Designing a nanobody against an ArsR family regulator

The target is an ArsR family DNA-binding transcriptional regulator from Marinospirillum.

Target sequence: MNLEKMRSQAKEASCFLQACAHQSRLMLLCQLIQEEMNVGQLEERLGIQQPSLSQQLGVLRRQGLISGRRSGQQVYYRVSDSRAKSLVENLYQIFCEEKVNNG

Starting nanobody, numbered sequentially rather than by an antibody scheme: QVQLQESGGGLEQAGDSLRLSCAASGLTSSPYAMGWFRQAPGKEREFVAYIGPFGFITYYTNSVKGRFTISRDNAKNTVYLQMNSLKPEDTAVYYCARDLRKLFTSGEEGYAYWGQGTQVTVSS

Backbone model:
């Protein structure tokens, strides 16, 4: 990999990481990779209050990491970026390990 | 304690397909990364495939890429190995195991709770 290609790839990766690097956004991504949810369900499940919840969903949506589908009068969000799915799966393994007691 | 049970092995002809299942029981409050390994007669157990806890990350040994597909159904606590285009060299006892490392490893030392194995035999 030549230096120019490495610099371009690092810039892209950095922008992607910056979009994910926020406590509330990581909580949203972790929840949304497991189940589609509307904003009310996310507020109830995660305890992230308005207007911060809508602001953080907006950041994720503008960066293309989540998408919404309309169902009746509500929008249900899901993670739509394969990089975000893989990243959050790895972070879950690293930080969310359940204790396993071998006896 | 987690217990793993493989099933679906059998005798097949070269070119056929077979699906293995690995069902987990015990205390499984959240999903775990899992691996499939195989051991042919007279050989060491070798890595076949890996799947992350949510099924987004997978890895395969080179000899099975494009022929085998690992998948999971977390509602059933079951991991699958779909084996297409079987070859005689795929003949082995197939084992599933839970990944003890937090990230992917192909080394068997990084796995635990091994199942008893299921025999797959492919005749030419």
């Amino acid at each position: 990999m030549n230096l120019e290609k490495m610099r371009s790839q690092a810039k892209e990766a950095s922008c992607f990481l910056q979009a994910c690097a926020h406590q509330s956004r990581l909580m949203l991504l972790c929840q949304l990779i497991q189940e589609e949810m509307n904003v009310g369900q996310l507020e109830e499940r995660l305890g992230i209050q308005q207007p911060s919840l809508s602001q953080q969903l907006g950041v994720l949506r503008r960066q293309g990491l989540i998408s919404g589908r309309r169902s009746g009068q509500q929008v249900y969000y899901r993670v739509s970026d394969s990089r975000a799915k893989s990243l959050v799966e790895n972070l879950y393994q690293i930080f969310c390990e359940e204790k396993v007691n071998n006896g | 304690q987690v217990q793993l049970q493989e099933s679906g092995g059998g005798l097949e002809q070269a070119g056929d397909s077979l699906r293995l299942s690995c069902a987990a029981s015990g205390l499984t409050s959240s999903p775990y990364a899992m691996g499939w390994f195989r051991q042919a007669p007279g050989k060491e157990r070798e890595f076949v495939a890996y799947i992350g806890p949510f099924g987004f990350i997978t890895y395969y040994t080179n000899s099975v890429k494009g022929r085998f597909t690992i998948s999971r159904d977390n509602a059933k606590n079951t991991v699958y190995l779909q084996m297409n285009s079987l070859k005689p060299e795929d003949t082995a006892v197939y084992y599933c195991a839970r990944d003890l490392r937090k990230l992917f490893t192909s080394g068997e030392e990084g796995y635990a709770y091994w199942g008893q194995g299921t025999q797959v035999t492919v005749s030419s």

Every structure and outcome here reflects a computed picture of the interface, not a laboratory measurement.

1. What happens with G to T at position 107, a CDR3 site with no steady target contact? Predicted affinity is about the same, and the starting design remains the running best. The threonine finds no lasting partner either, and binder Y113 loses its contact with target V100 at no apparent cost.

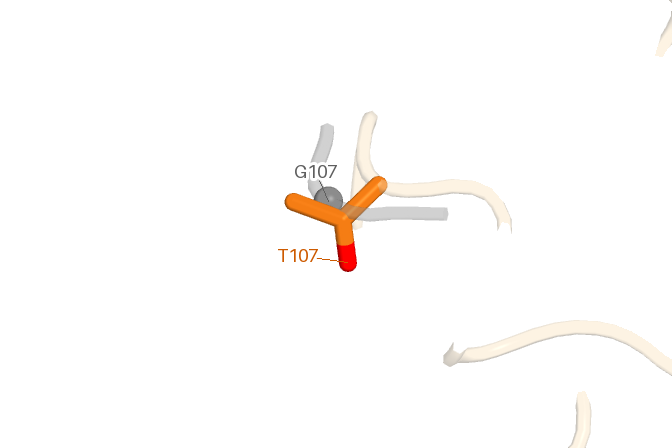
G to T at position 107, with the old residue in gray and the new in orange; target residues, blue in other close-ups, are too distant to appear. Throughout, dashed lines are the polar contacts of just the one model drawn; the description keeps to bonds found in a majority of the models.

2. How does the design respond to S to H at position 30, G to R at 55 and I to Y at 57? Binder S30 grazes target Y92 and E98, the G55 and I57 backbones hydrogen-bond to target E89, and I57 rests against target S86 and E89. The set is predicted to impair binding severely. No reliable pose emerges, though larger side chains may crowd the CDR2 loop.

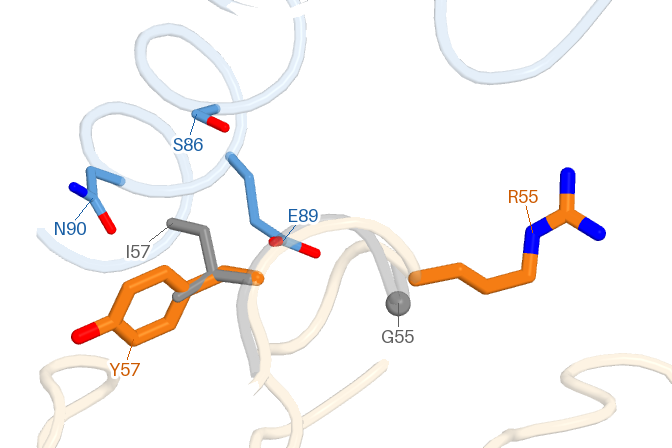
I to Y at 57 and G to R at 55, overlaid on the earlier pose beside target S86, E89 and N90.

3. What about G to Y at position 55, I to H at 57 and Y to L at 113? Binder G55 and I57 hold target E89, while Y113 touches target V100. Predicted affinity is far lower, and the binder's placement is uncertain. The loop may need glycine's flexibility at 55, but that change is not tested alone.

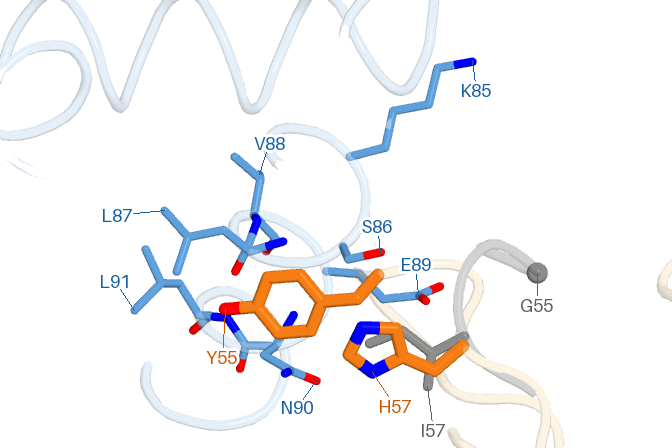
I to H at 57 and G to Y at 55, overlaid on the earlier pose along target K85 to L91.

4. What follows from P to A at position 31, Y to Q at 50 and R to P at 98? Binder P31 brushes target Y92, Y50 hydrogen-bonds to target Q93, and R98 lies against target V100. Predicted affinity falls steeply, leaving no dependable pose. Proline could distort the base of CDR3, although any of the changes may contribute.

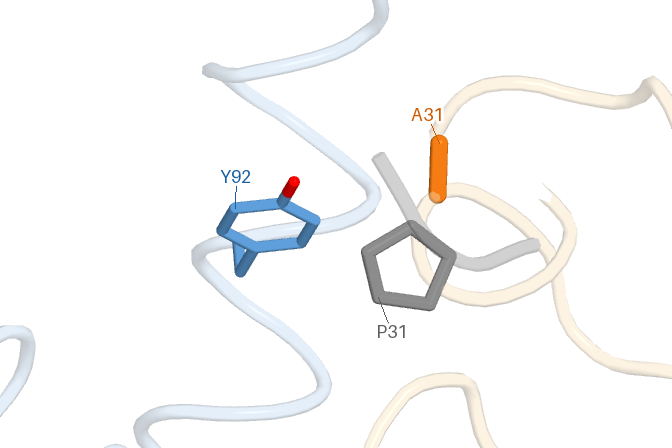
P to A at 31, overlaid on the earlier pose near target Y92.

5. How do A to G at position 33 and L to D at 103 fare? Binder A33 just reaches target Q93, and L103 sits against target N90 and I94. The pair is predicted to impair binding. The new contacts are uncertain, but a charged aspartate is probably a poor neighbor for the target's nonpolar I94.

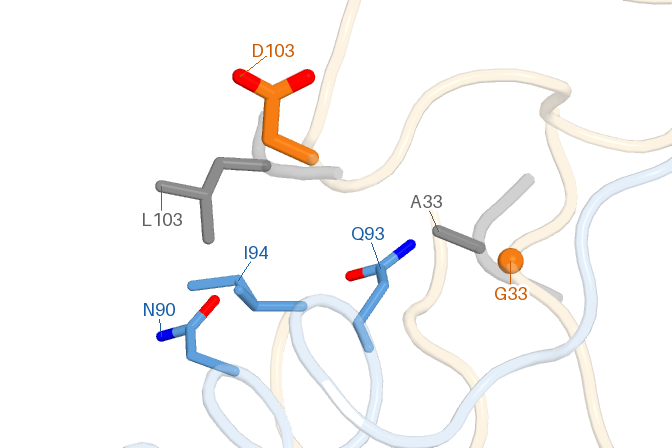
L to D at 103 and A to G at 33, with target N90, Q93 and I94.

6. What if F to I at position 54 accompanies G to R at 55? Binder F54 nestles among target I33, Q34, E89 and Y92, and both old backbones bond to E89. Predicted affinity is much lower. With no trustworthy pose, losing the broad ring and losing the glycine are both plausible causes.

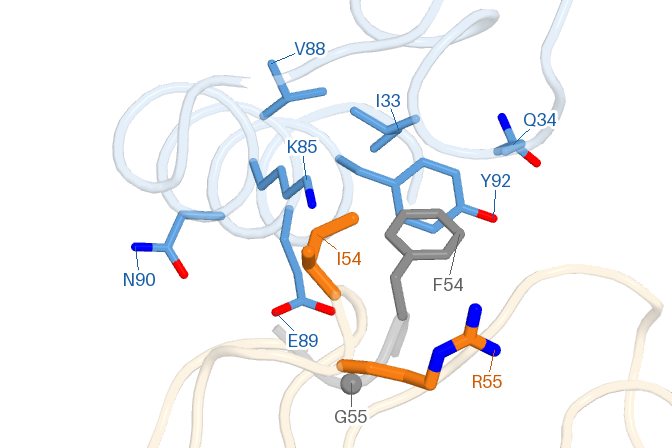
F to I at 54 and G to R at 55, overlaid on the earlier pose near target I33, Q34, E89 and Y92.

7. What comes of G to P at position 52, I to Y at 57 and K to T at 102? Binder G52 skims target E89, I57 meets target S86 and E89, and K102 both touches and hydrogen-bonds to target Q93 and I94. Together they are predicted to impair binding greatly. The pose is unresolved, perhaps because CDR2 and CDR3 are disturbed at once.

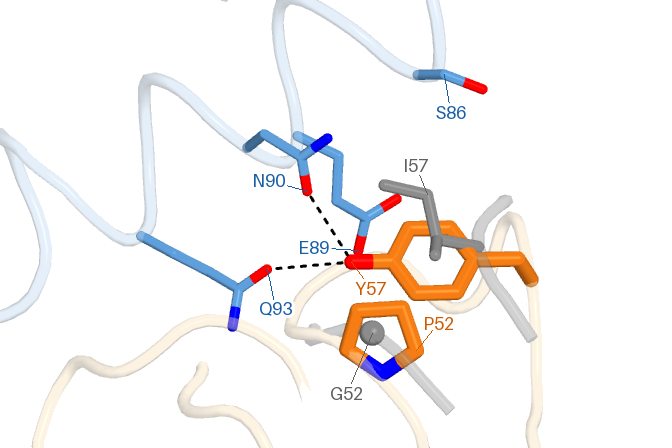
I to Y at 57 and G to P at 52, with target S86, E89, N90 and Q93.

8. What does P to Q at position 53 do alone? The proline fits against target E89, Y92 and Q93. Predicted affinity drops sharply, and no clear pose remains. The compact ring probably both fills this spot and shapes the CDR2 turn, which a flexible glutamine would do poorly.

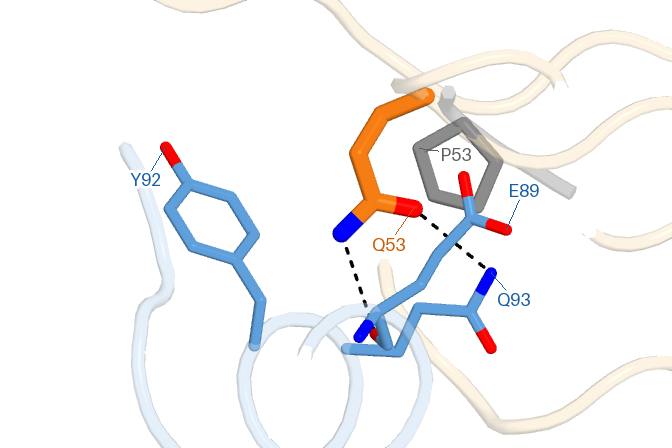
P to Q at 53, with target E89, Y92 and Q93.

9. How about F to Q at position 54, F to I at 56 and Y to L at 113? Binder F54 covers the patch around target I33 and Y92, F56 meets target K85 and E89, and Y113 touches target V100. This variant has far lower predicted affinity and no reliable placement. Removing the neighboring CDR2 rings may sacrifice too much packing surface.

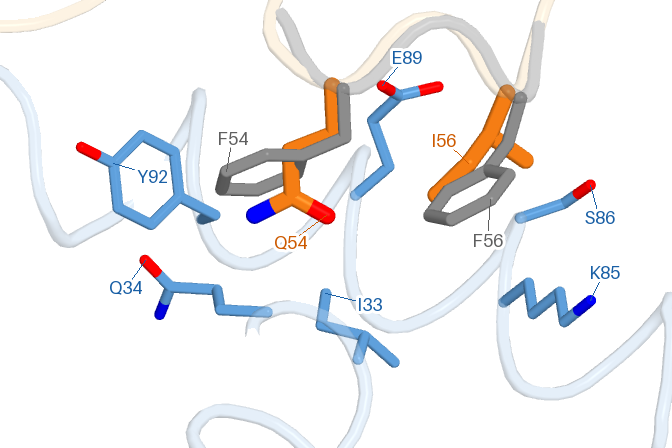
F to Q at 54 and F to I at 56, overlaid on the earlier pose near target I33, K85, E89 and Y92.

10. Where do G to I at position 52 and F to I at 54 lead? Binder G52 only grazes target E89, whereas F54 contacts target I33, Q34, E89 and Y92. The changes are predicted to impair binding heavily. No firm pose is found; branched side chains may fit this turn badly.

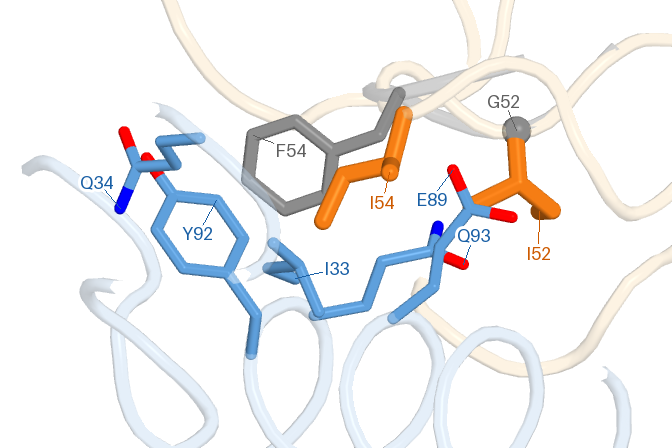
F to I at 54 and G to I at 52, overlaid on the earlier pose near target I33, E89 and Y92.

11. What is the effect of I to N at position 57? The isoleucine leans on target S86 and E89, with its backbone bonded to E89. The change is predicted to improve binding and joins the running best. Asparagine keeps the backbone bond and adds hydrogen bonds to target S86, E89 and N90. Its small amide likely suits this polar stretch of helix better than a hydrocarbon does.

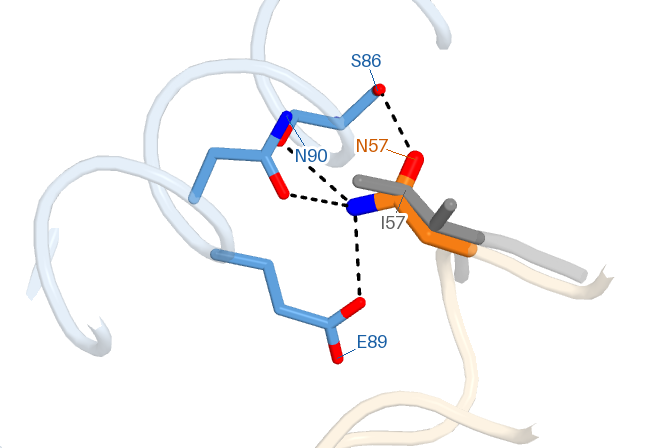
I to N at 57, with target S86, E89 and N90.

12. What happens with Y to R at position 32, D to V at 99 and L to I at 103? Binder Y32 touches target E97 and V100 and bonds to the target's E98 backbone, D99 brushes target Q93, and L103 meets target N90 and I94. Predicted affinity is higher, so all three changes carry forward. R32 bonds to the backbone of target C96 and lies against E98, V99 still only brushes Q93, and I103 keeps the I94 contact. Binder A33 now packs and bonds with target Q93, while Y50 loses its bond and K102 its packing there. Arginine may suit this acidic target loop, but its share cannot be separated.

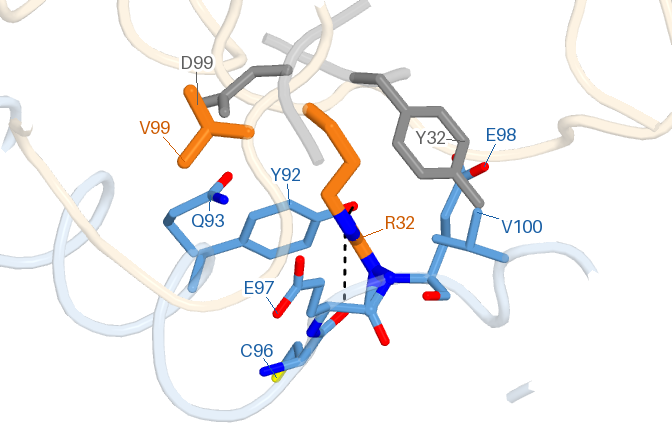
Y to R at 32 and D to V at 99, with target Q93, C96, E97, E98 and V100.

13. How do S to D at position 30, R to K at 32 and F to S at 54 compare with the running best? Binder S30 skims target Y92 and E98, R32 engages target C96 and E98, and F54 covers the target patch around I33. Predicted affinity is far lower, with no dependable pose. Serine may leave that patch bare, and aspartate could repel E98.

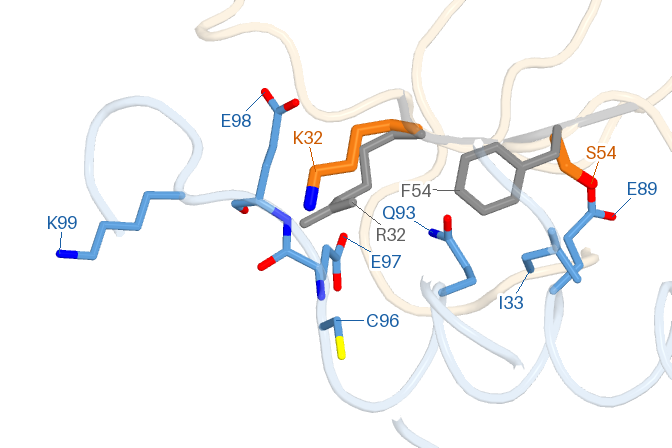
F to S at 54 and R to K at 32, overlaid on the earlier pose near target I33, E89, C96 and E98.

14. What if A to Q at position 33 is paired with F to S at 54? Binder A33 packs and bonds with target Q93, and F54 sits among target I33, Q34, E89 and Y92. This is predicted to impair binding markedly. Contacts cannot be assigned, but crowding at 33 and a gap at 54 are both possible.

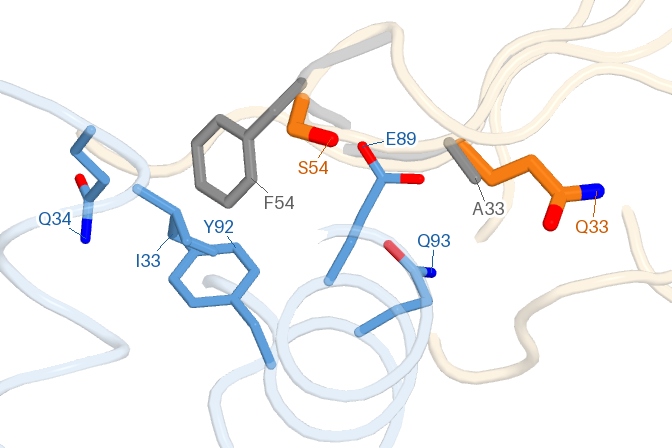
F to S at 54 and A to Q at 33, overlaid on the earlier pose near target I33, Y92 and Q93.

15. What do S to T at position 29 and N to P at 57 bring? Binder S29 has no steady partner, whereas N57 bonds to target S86, E89 and N90. Predicted affinity plunges, and the pose becomes uncertain. Proline is the likelier cause, since it has neither a side-chain amide nor a backbone NH.

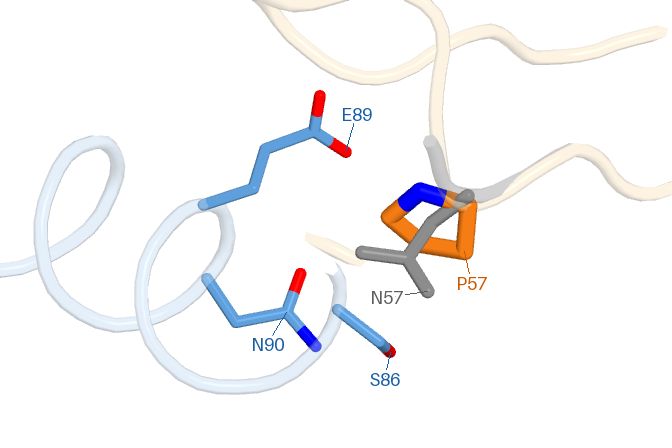
N to P at 57, overlaid on the earlier pose beside target S86, E89 and N90.

16. How does a variant with P to H at position 31, N to Y at 57 and I to P at 103 fare? Binder P31 grazes target Y92, N57 bonds to target S86, E89 and N90, and I103 touches target I94. Its predicted affinity is much lower. H31 rests on Y92 and P103 on N90 and I94, but Y57 keeps only the backbone bond to E89, and binder A33 stops packing against target Q93. The lost hydrogen bonds may outweigh the added packing.

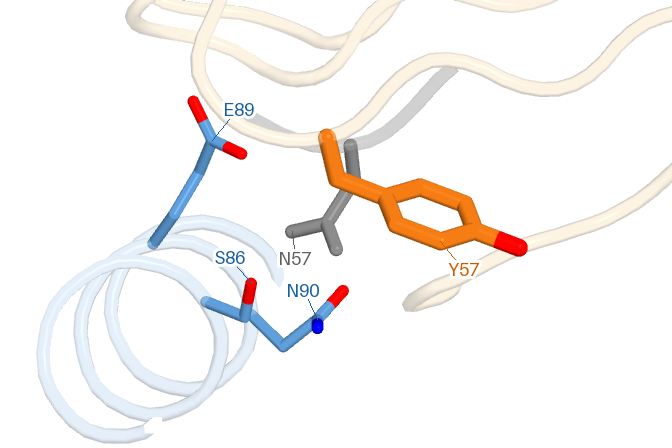
N to Y at 57, with target S86, E89 and N90.

17. What does G to V at position 52 do, given that the glycine only skims target E89? It is predicted to impair binding severely, and no reliable pose results. As the proline and isoleucine variants also suggest, this site probably needs glycine's small size or backbone freedom.

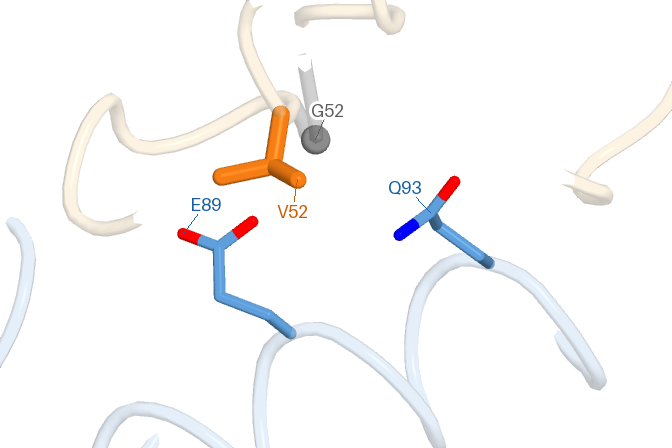
G to V at 52, with target E89 and Q93.

18. What results from F to P at position 56 and V to T at 99? Binder F56 contacts target I33, K85 and E89, with a backbone bond to E89, while V99 just reaches target Q93. Predicted affinity is far lower, and placement is unclear. Proline removes both the aromatic ring and the backbone NH, making it the stronger suspect.

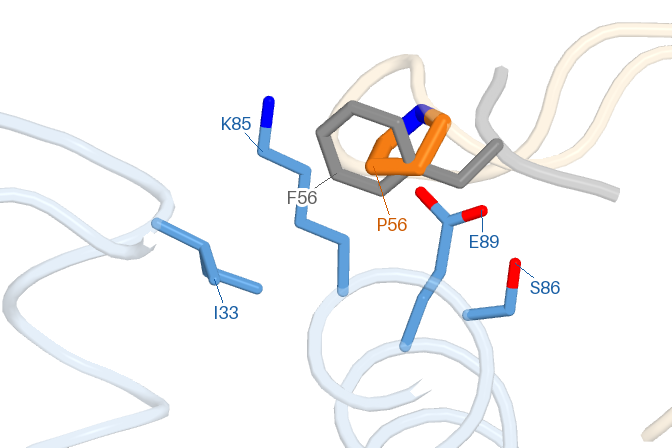
F to P at 56, with target I33, K85, S86 and E89.

19. What about F to Y at position 104 and G to D at 110, where neither old residue steadily contacts the target? The pair is predicted to improve binding and enters the running best. Y104 lightly touches target S86 and N90, D110 has no steady partner, and binder R101 gains a bond to the backbone of target I94. CDR3 may settle differently, but the changed residues' own contacts do not explain the gain.

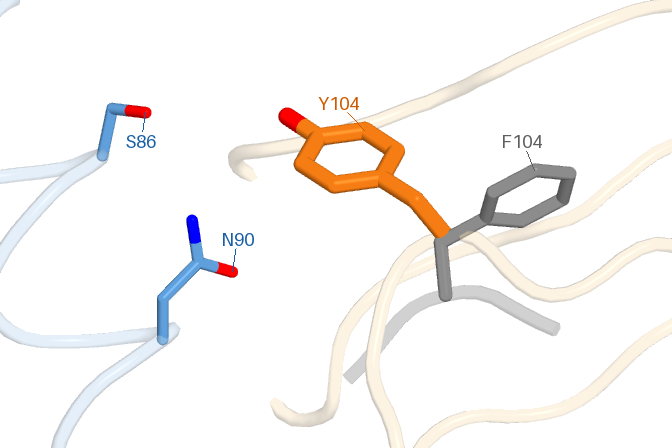
F to Y at 104, with target S86 and N90.

The overall best is variant 19, which carries I to N at position 57, Y to R at 32, D to V at 99, L to I at 103, F to Y at 104 and G to D at 110. Its predicted affinity is far higher than the starting design's, with moderate confidence in the modelled interface.

Final sequence: QVQLQESGGGLEQAGDSLRLSCAASGLTSSPRAMGWFRQAPGKEREFVAYIGPFGFNTYYTNSVKGRFTISRDNAKNTVYLQMNSLKPEDTAVYYCARVLRKIYTSGEEDYAYWGQGTQVTVSS

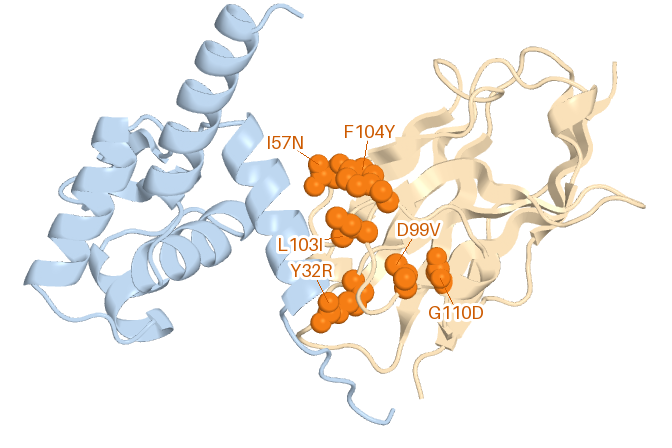
The whole final complex, with the target pale blue, the binder pale orange and the side chains that differ from the start as orange spheres.

Against this target, the predictions favor a CDR2 loop whose backbone, from 54 to 57, hydrogen-bonds to target E89. Single changes support glycine at binder position 52, proline at 53 and asparagine at 57, where a small polar side chain reaches target S86, E89 and N90. Aromatic rings at binder 54 and 56, covering the target surface around I33, K85 and Y92, also appear favored, as does glycine at 55, though that evidence comes from combined changes.

The rest of the modelled interface centers on target Q93, which bonds to CDR1 and CDR3 backbones, and on target E98, which meets binder R32 and forms a salt bridge with binder R98. Here the predictions more tentatively favor arginines at binder 32 and 98, alanine at 33 and a nonpolar side chain at 103 against target I94. They disfavor bulk at binder 52 or 55, loss of the rings at 53 and 54, proline at 56 or 57, aromatic residues at 57 and, less certainly, a negative charge at 103.